Minibinder design against UPF0102 protein GM556_03450

The target was UPF0102 protein GM556_03450 from Acetobacteraceae.

Target sequence: MVVKPRFSPSPLRRRRGSLAHKAGLEAEKLAEDYIHHQGFTILARRYRTAYGEIDLLAADDDYLLAIEVKQRTTLGEARYAVSTRQSQRLLRAFQLVIETHPEWQRENTRVDVIIIDIAGEIDHIRDALRLT

Starting binder sequence: DIYAPYREALMKMSPEEVEKLISSMKDERIKRIARAQYRKFKETGGGNPLVLMVLRFAIKLHAEAKGISVEEFLKQ

Backbone model:
Amino acid sequence: MVVKPRFSPSPLRRRRGSLAHKAGLEAEKLAEDYIHHQGFTILARRYRTAYGEIDLLAADDDYLLAIEVKQRTTLGEARYAVSTRQSQRLLRAFQLVIETHPEWQRENTRVDVIIIDIAGEIDHIRDALRLT
Amino acid sequence: DIYAPYREALMKMSPEEVEKLISSMKDERIKRIARAQYRKFKETGGGNPLVLMVLRFAIKLHAEAKGISVEEFLKQ
């Protein structure tokens, strides 16, 4: 009696790391749409520098923005604060942006944080750098 | 504070010296940006790091056109 073993792949389990990455991309797309609706043109997404990645770069006639996108479970629990260390990283990264793309510079620059909760609610924190 | 030495150098220059530096810039767009940032620098006492970032960038472009560093240029 010969029995042929059959290898059937187990049903694929959903990968948590893959789902978390996809959720982060959705948050960045929501932030991008929000910023575009505010009248800014998106210049770059996930812009890499020697000091790390900037989530969004955007501009209008007056401002060049570097934007960090954060996800939270809800907006009302704790106010987000950019740490001094992260603020210094963002400043150094932003400096490299304008050195590489001087045509992107406007009269004003600003660093903003966009916080998006799981329901898609947005908290837009303008001028969010802290250095002390 | 990554801009502290730069802020200190600018504070040692008179407003007249800085305005002369800005007026010597050949790129009109960069000159206009530098003037706006220097006005903000004076108004805020150099406390806004983004103002310092942009102003340093404008001065660096000018200094590089002359073949010297920003630090050498500011020591005049």

All structures, and all judgments of whether a mutation helped binding, were computed rather than measured.

The first variant changed the binder's D to A at position 1. Judged against the starting design, its predicted hold on the target was firmer, and it became the baseline. D1, in a loop, had only grazed target Q88, and A1 made no steady contact, while binder Y3 gained packing against target Q95. Any benefit was probably indirect.

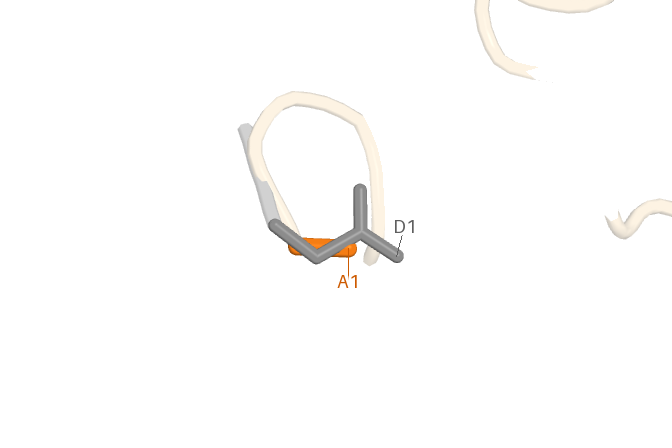
D to A at position 1, with the old side chain gray and the new one orange; target residues, otherwise blue, are too distant to appear. In every panel, a dashed line is a polar contact in that particular model; a bond that most other predictions lack is treated as absent in the text.

Following V to M at position 54, the target was predicted to be bound far worse than by the baseline. This helix 4 residue kept its contact with target Q105 and added T109, but binder L50 lost target V111. The longer side chain may have disturbed the neighbouring packing. V54 stayed.

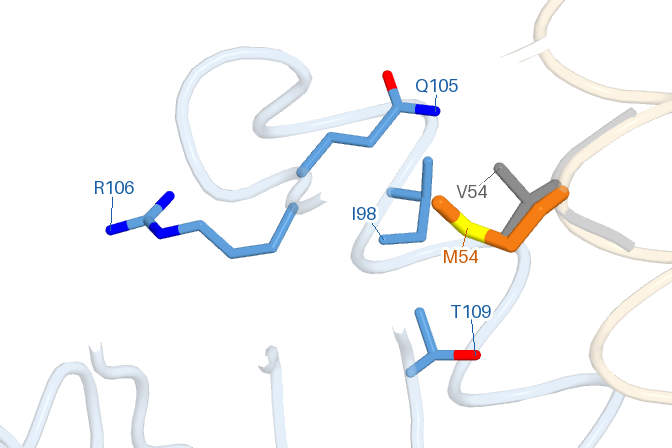
V to M at position 54, with target I98, Q105, R106 and T109.

The computed effect of I to L at position 30 with F to Y at position 57 was positive, and both entered the baseline. In helix 3, L30 reached target P102 and Q105, where I30 had made no steady contact. In helix 4, Y57 still lay against target I98 and E99 but gave up P102. Leucine's different branching may have suited this surface, though neither mutation was tested alone.

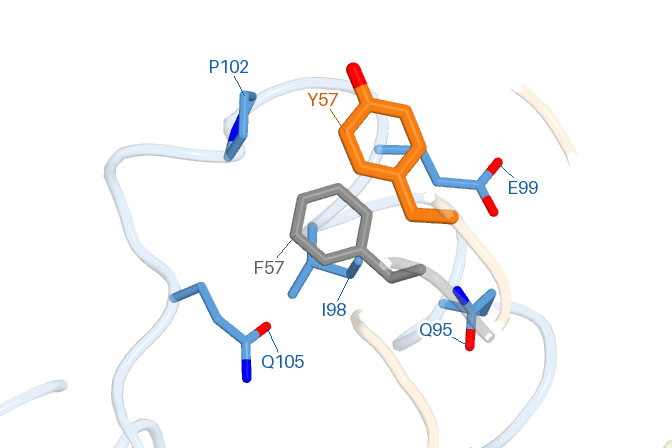
F to Y at position 57, with target I98, E99 and P102.

Versus the baseline, K to F at position 40 with R to K at position 56 was predicted to bind far worse, and was dropped. K40 had hydrogen-bonded to target N108, and R56 to target Q95. Phenylalanine cannot replace lysine's hydrogen bond, but the variant could not be placed reliably on the target, so the cause remained uncertain.

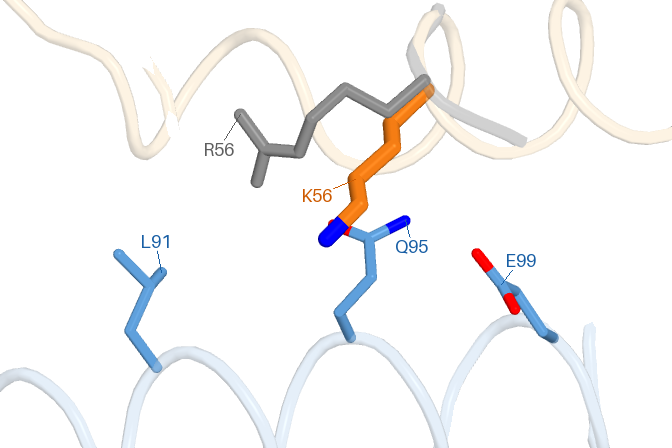
R to K at position 56, laid onto the earlier pose, with target L91, Q95 and E99.

The reversal, A to D at position 1, gave a far looser modelled hold than the baseline, so A1 stayed. The aspartate merely brushed target T132, while binder I2, L30 and A36 lost target L91, P102 and E107, respectively. This agreed with the first variant, although the aspartate's own contacts did not explain so large a loss.

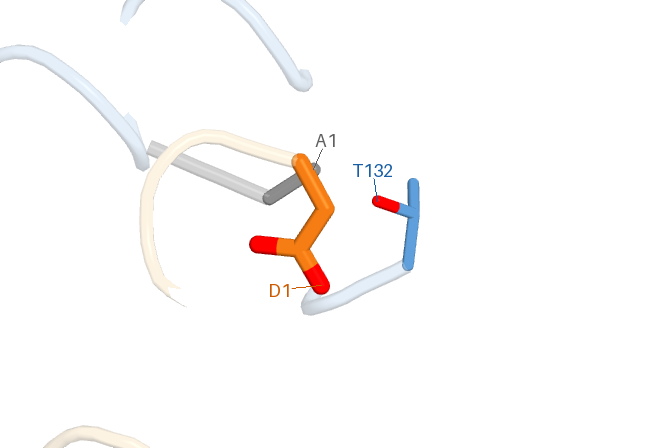
A to D at position 1, with target T132.

After K to R at position 75, the target was expected to be bound about as well as by the baseline. Neither residue made steady contact from this helix 5 position, and the charge was unchanged. The mutation was not kept.

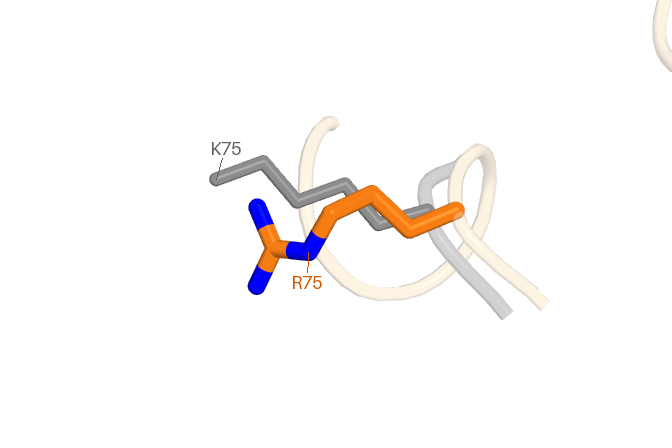
K to R at position 75, with no target residue near enough to show.

Combining Q to N at position 37 with V to I at position 70 had a positive effect on predicted binding, and both were carried forward. Q37 in helix 3 had only skimmed target Q105 and E107, whereas N37 hydrogen-bonded to the E107 backbone. Binder K40 also gained a bond to that backbone and Y3 regained one to target Q95, though the backbones of binder L50 and M53 lost theirs to the target. Position 70 made no steady contact either way, so the shorter amide was the likelier contributor, but it was not isolated.

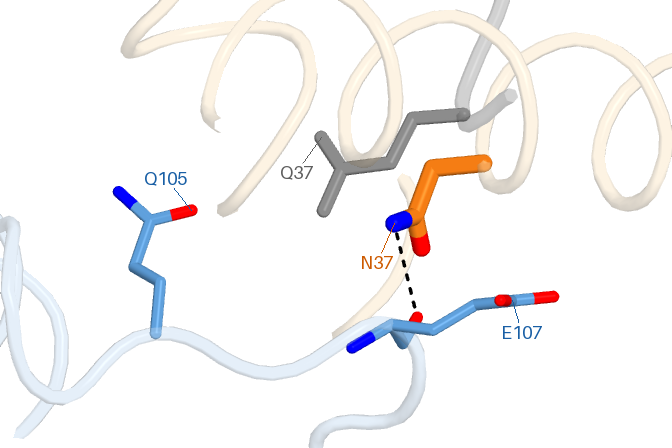
Q to N at position 37, with target Q105 and E107.

Against the new baseline, Y to R at position 3 with K to R at position 40 was predicted to bind far worse, and was discarded. Y3 had rested on target L91 and hydrogen-bonded to Q95, but R3 had no steady partner. R40 bonded to the backbone of target T109 in place of E107 and N108. The binder shifted, and its I2 lost target L91 and R92. Either mutation could have unseated it.

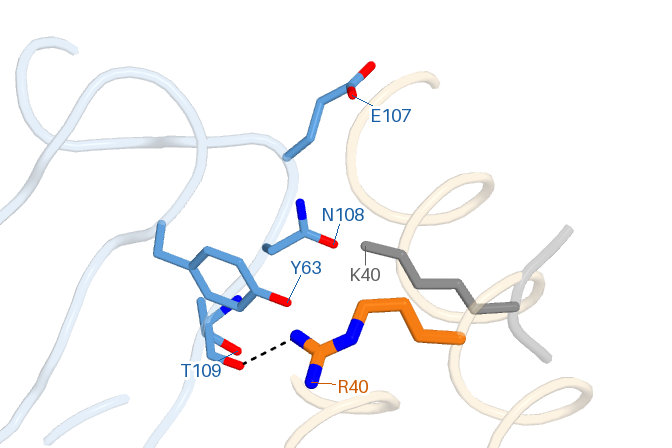
K to R at position 40, with target Y63, E107, N108 and T109.

With M to Y at position 53, the modelled hold was far looser than the baseline's, so M53 stayed. From helix 4, methionine had nestled against target F94, Q95 and I98. Tyrosine met L91 and Q95 instead, and binder I2 lost target Q88, L91 and R92. A rigid ring apparently fitted this largely hydrophobic patch less well than a flexible chain.

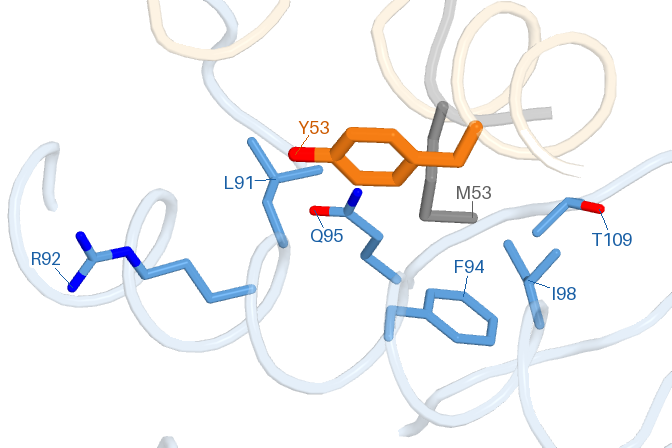
M to Y at position 53, with target L91, F94, Q95 and I98.

Following R to L at position 56 and Y to R at position 57, the target was predicted to be bound worse than by the baseline, and neither was kept. L56 still touched target Q95 but lost the salt bridge to E99. R57 contacted only E99, where tyrosine had also covered I98 and P102. Binder K60 formed a salt bridge with target E99, which apparently did not compensate.

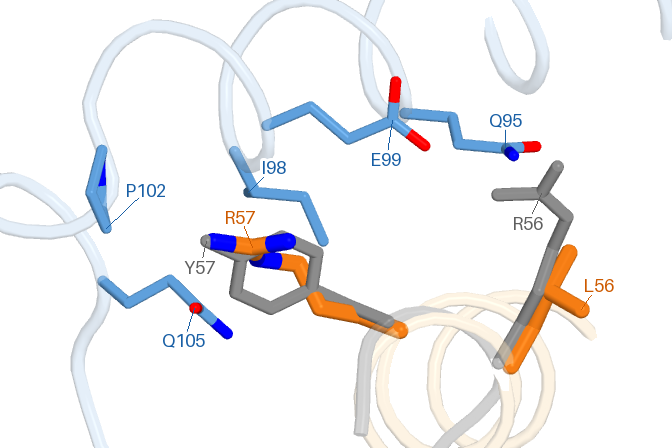
R to L at position 56 and Y to R at position 57, with target Q95, I98, E99 and P102.

The computed effect of Y to T at position 57 was strongly negative, and Y57 stayed. Threonine retained only target I98, while binder L30 lost target P102 and Q105 and binder I33 lost target E107. The small side chain probably could not span the surface that the ring had covered.

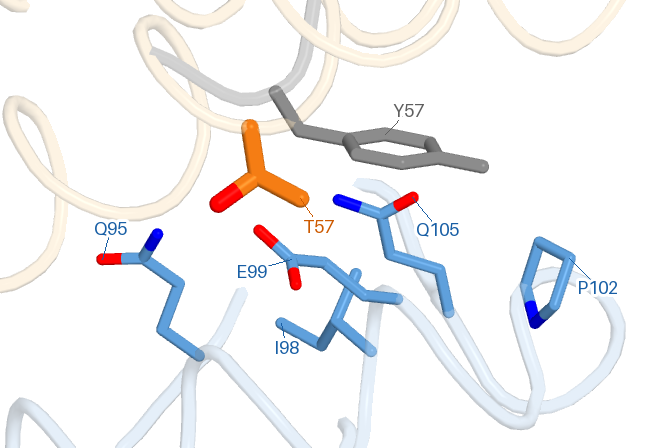
Y to T at position 57, with target I98, E99 and P102.

Versus the baseline, L to F at position 30 was expected to bind about equally well, and was not adopted. F30 kept target Q105, but both it and binder Y57 lost P102, while binder K60 gained a salt bridge with target E99. The position seemed to tolerate a larger hydrophobic residue without profiting from it.

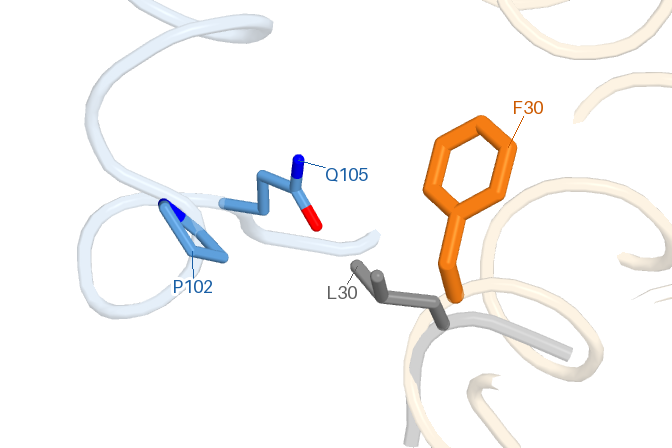
L to F at position 30, with target P102 and Q105.

The variant with M to W at position 53 and R to L at position 56 had a far looser predicted hold than the baseline, and was dropped. W53 touched target Q95, I98 and E99 but no longer F94, and L56 lost both Q95 and the E99 salt bridge. Binder I2 came away from the target, as it had with Y53. That suggested poor room for a ring at position 53, though L56 may have shared the blame.

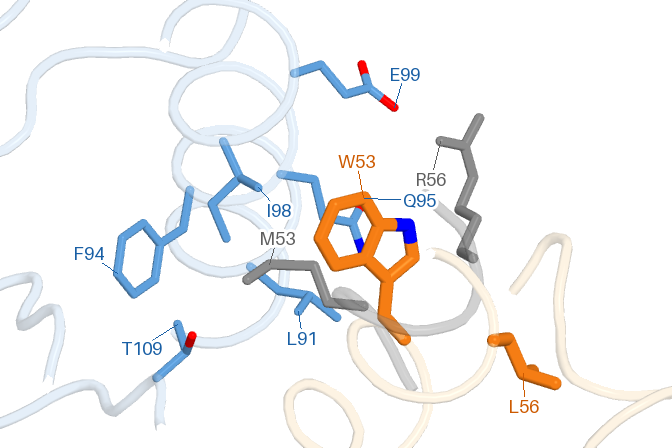
M to W at position 53 and R to L at position 56, with target F94, Q95, I98 and E99.

After R to Y at position 29 and Y to D at position 57, the target was expected to be bound far worse than by the baseline, and neither was kept. R29 had hydrogen-bonded to the backbone of target E103 and Q105, despite the like charge of nearby R106, and Y57 had covered target I98, E99 and P102. No trustworthy arrangement of the complex emerged, so the new contacts were unknown.

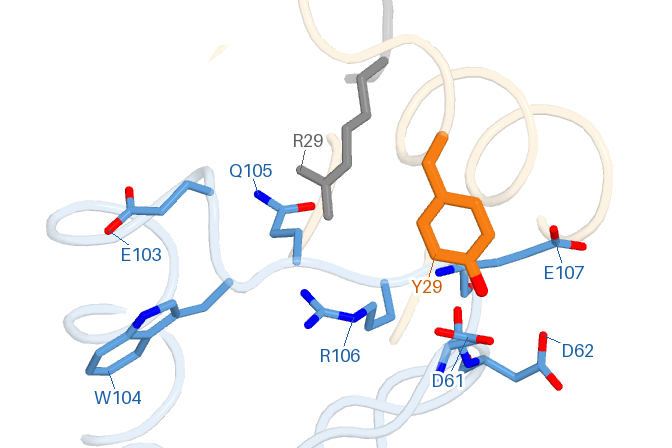
R to Y at position 29, laid onto the earlier pose, with target E103, Q105 and R106.

On its own, Y to D at position 57 had a strongly negative effect on predicted binding, and was rejected. D57 made no steady contact, the binder moved, and its L30 and K60 lost their packing. Aspartate removed the ring and put a negative charge near target E99, and both probably hurt.

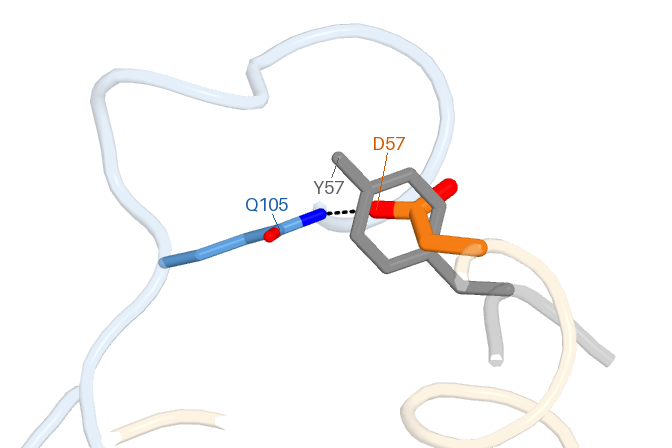
Y to D at position 57, with the old binder laid onto the new pose and target Q105 shown.

Compared with the baseline, K to L at position 40 with K to F at position 60 was predicted to bind far worse, so both lysines stayed. K40 had hydrogen-bonded to target N108 and the E107 backbone, and K60 had lain against target E99. Hydrophobic residues plausibly suited these polar partners poorly, but the modelled complex was too uncertain to show it.

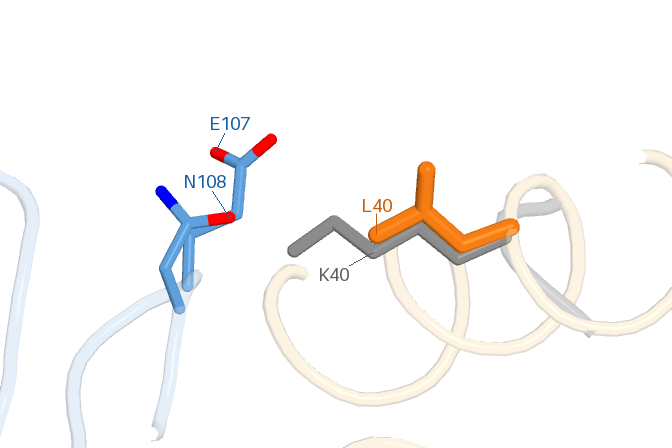
K to L at position 40, laid onto the earlier pose, with target E107 and N108.

With A to Y at position 36 and Y to F at position 57, the computed hold was far looser than the baseline's, and the pair was discarded. F57 touched the same target residues as tyrosine. Y36 kept target E107 and added a hydrogen bond to N108, but binder K40 lost its bond to the E107 backbone. Crowding by Y36 was a plausible cause, though the missing hydroxyl at position 57 could not be excluded.

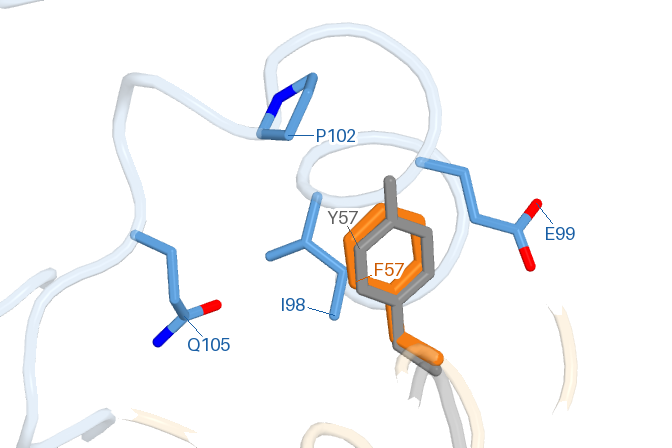
Y to F at position 57, with target I98, E99, P102 and Q105.

Following V to I at position 54 and Y to M at position 57, the target was predicted to be bound far worse than by the baseline, and neither was kept. I54 pressed against target I98, which valine had only grazed. M57 kept I98 and E99 but lost P102, and binder L30 lost target P102 and Q105. Extra bulk at position 54, loss of the ring, or both could have been responsible.

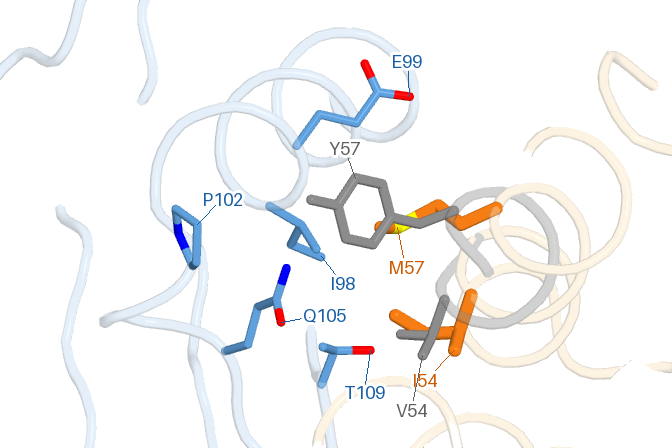
V to I at position 54 and Y to M at position 57, with target I98, E99, P102 and Q105.

The best design carried D to A at position 1, I to L at position 30, Q to N at position 37, F to Y at position 57 and V to I at position 70. It was predicted to bind far better than the starting design, with a confidently modelled interface.

Final binder sequence: AIYAPYREALMKMSPEEVEKLISSMKDERLKRIARANYRKFKETGGGNPLVLMVLRYAIKLHAEAKGISIEEFLKQ

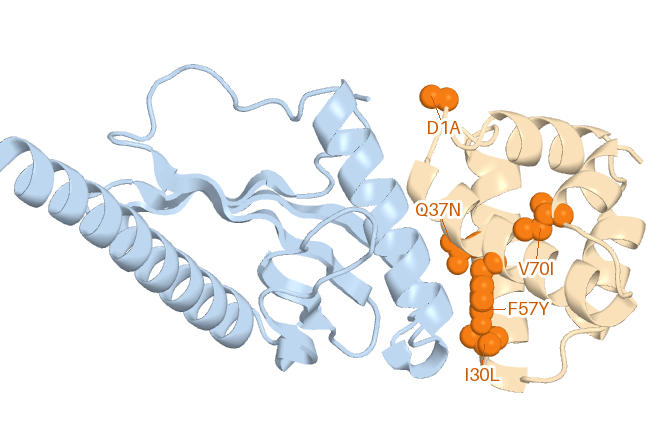
The final complex, with the target pale blue, the binder pale orange and side chains that differ from the start as orange spheres.

Overall, the predictions favored a binder that covered the target helix from Q88 to E99 with fitted, mostly hydrophobic side chains. Binder I2, Y3 and P49 met target L91, and binder L50 reached target F94 and the T109 to V111 strand. A flexible methionine suited position 53, and a tyrosine at position 57 lay over target I98 and E99, with the binder's positive R56 and K60 beside that glutamate.

Along target P102 to N108, the predictions favored binder side chains that could hydrogen-bond to the backbone (R29, N37 and K40), supported by I33, a small A36 and leucine or phenylalanine at position 30. They disfavored aspartate at position 1, rings at position 53, larger residues at position 54, and small or acidic residues at position 57. Replacing Y3, R29, A36, K40, R56 or K60 also went with weaker predicted binding, although each was only ever changed alongside another mutation.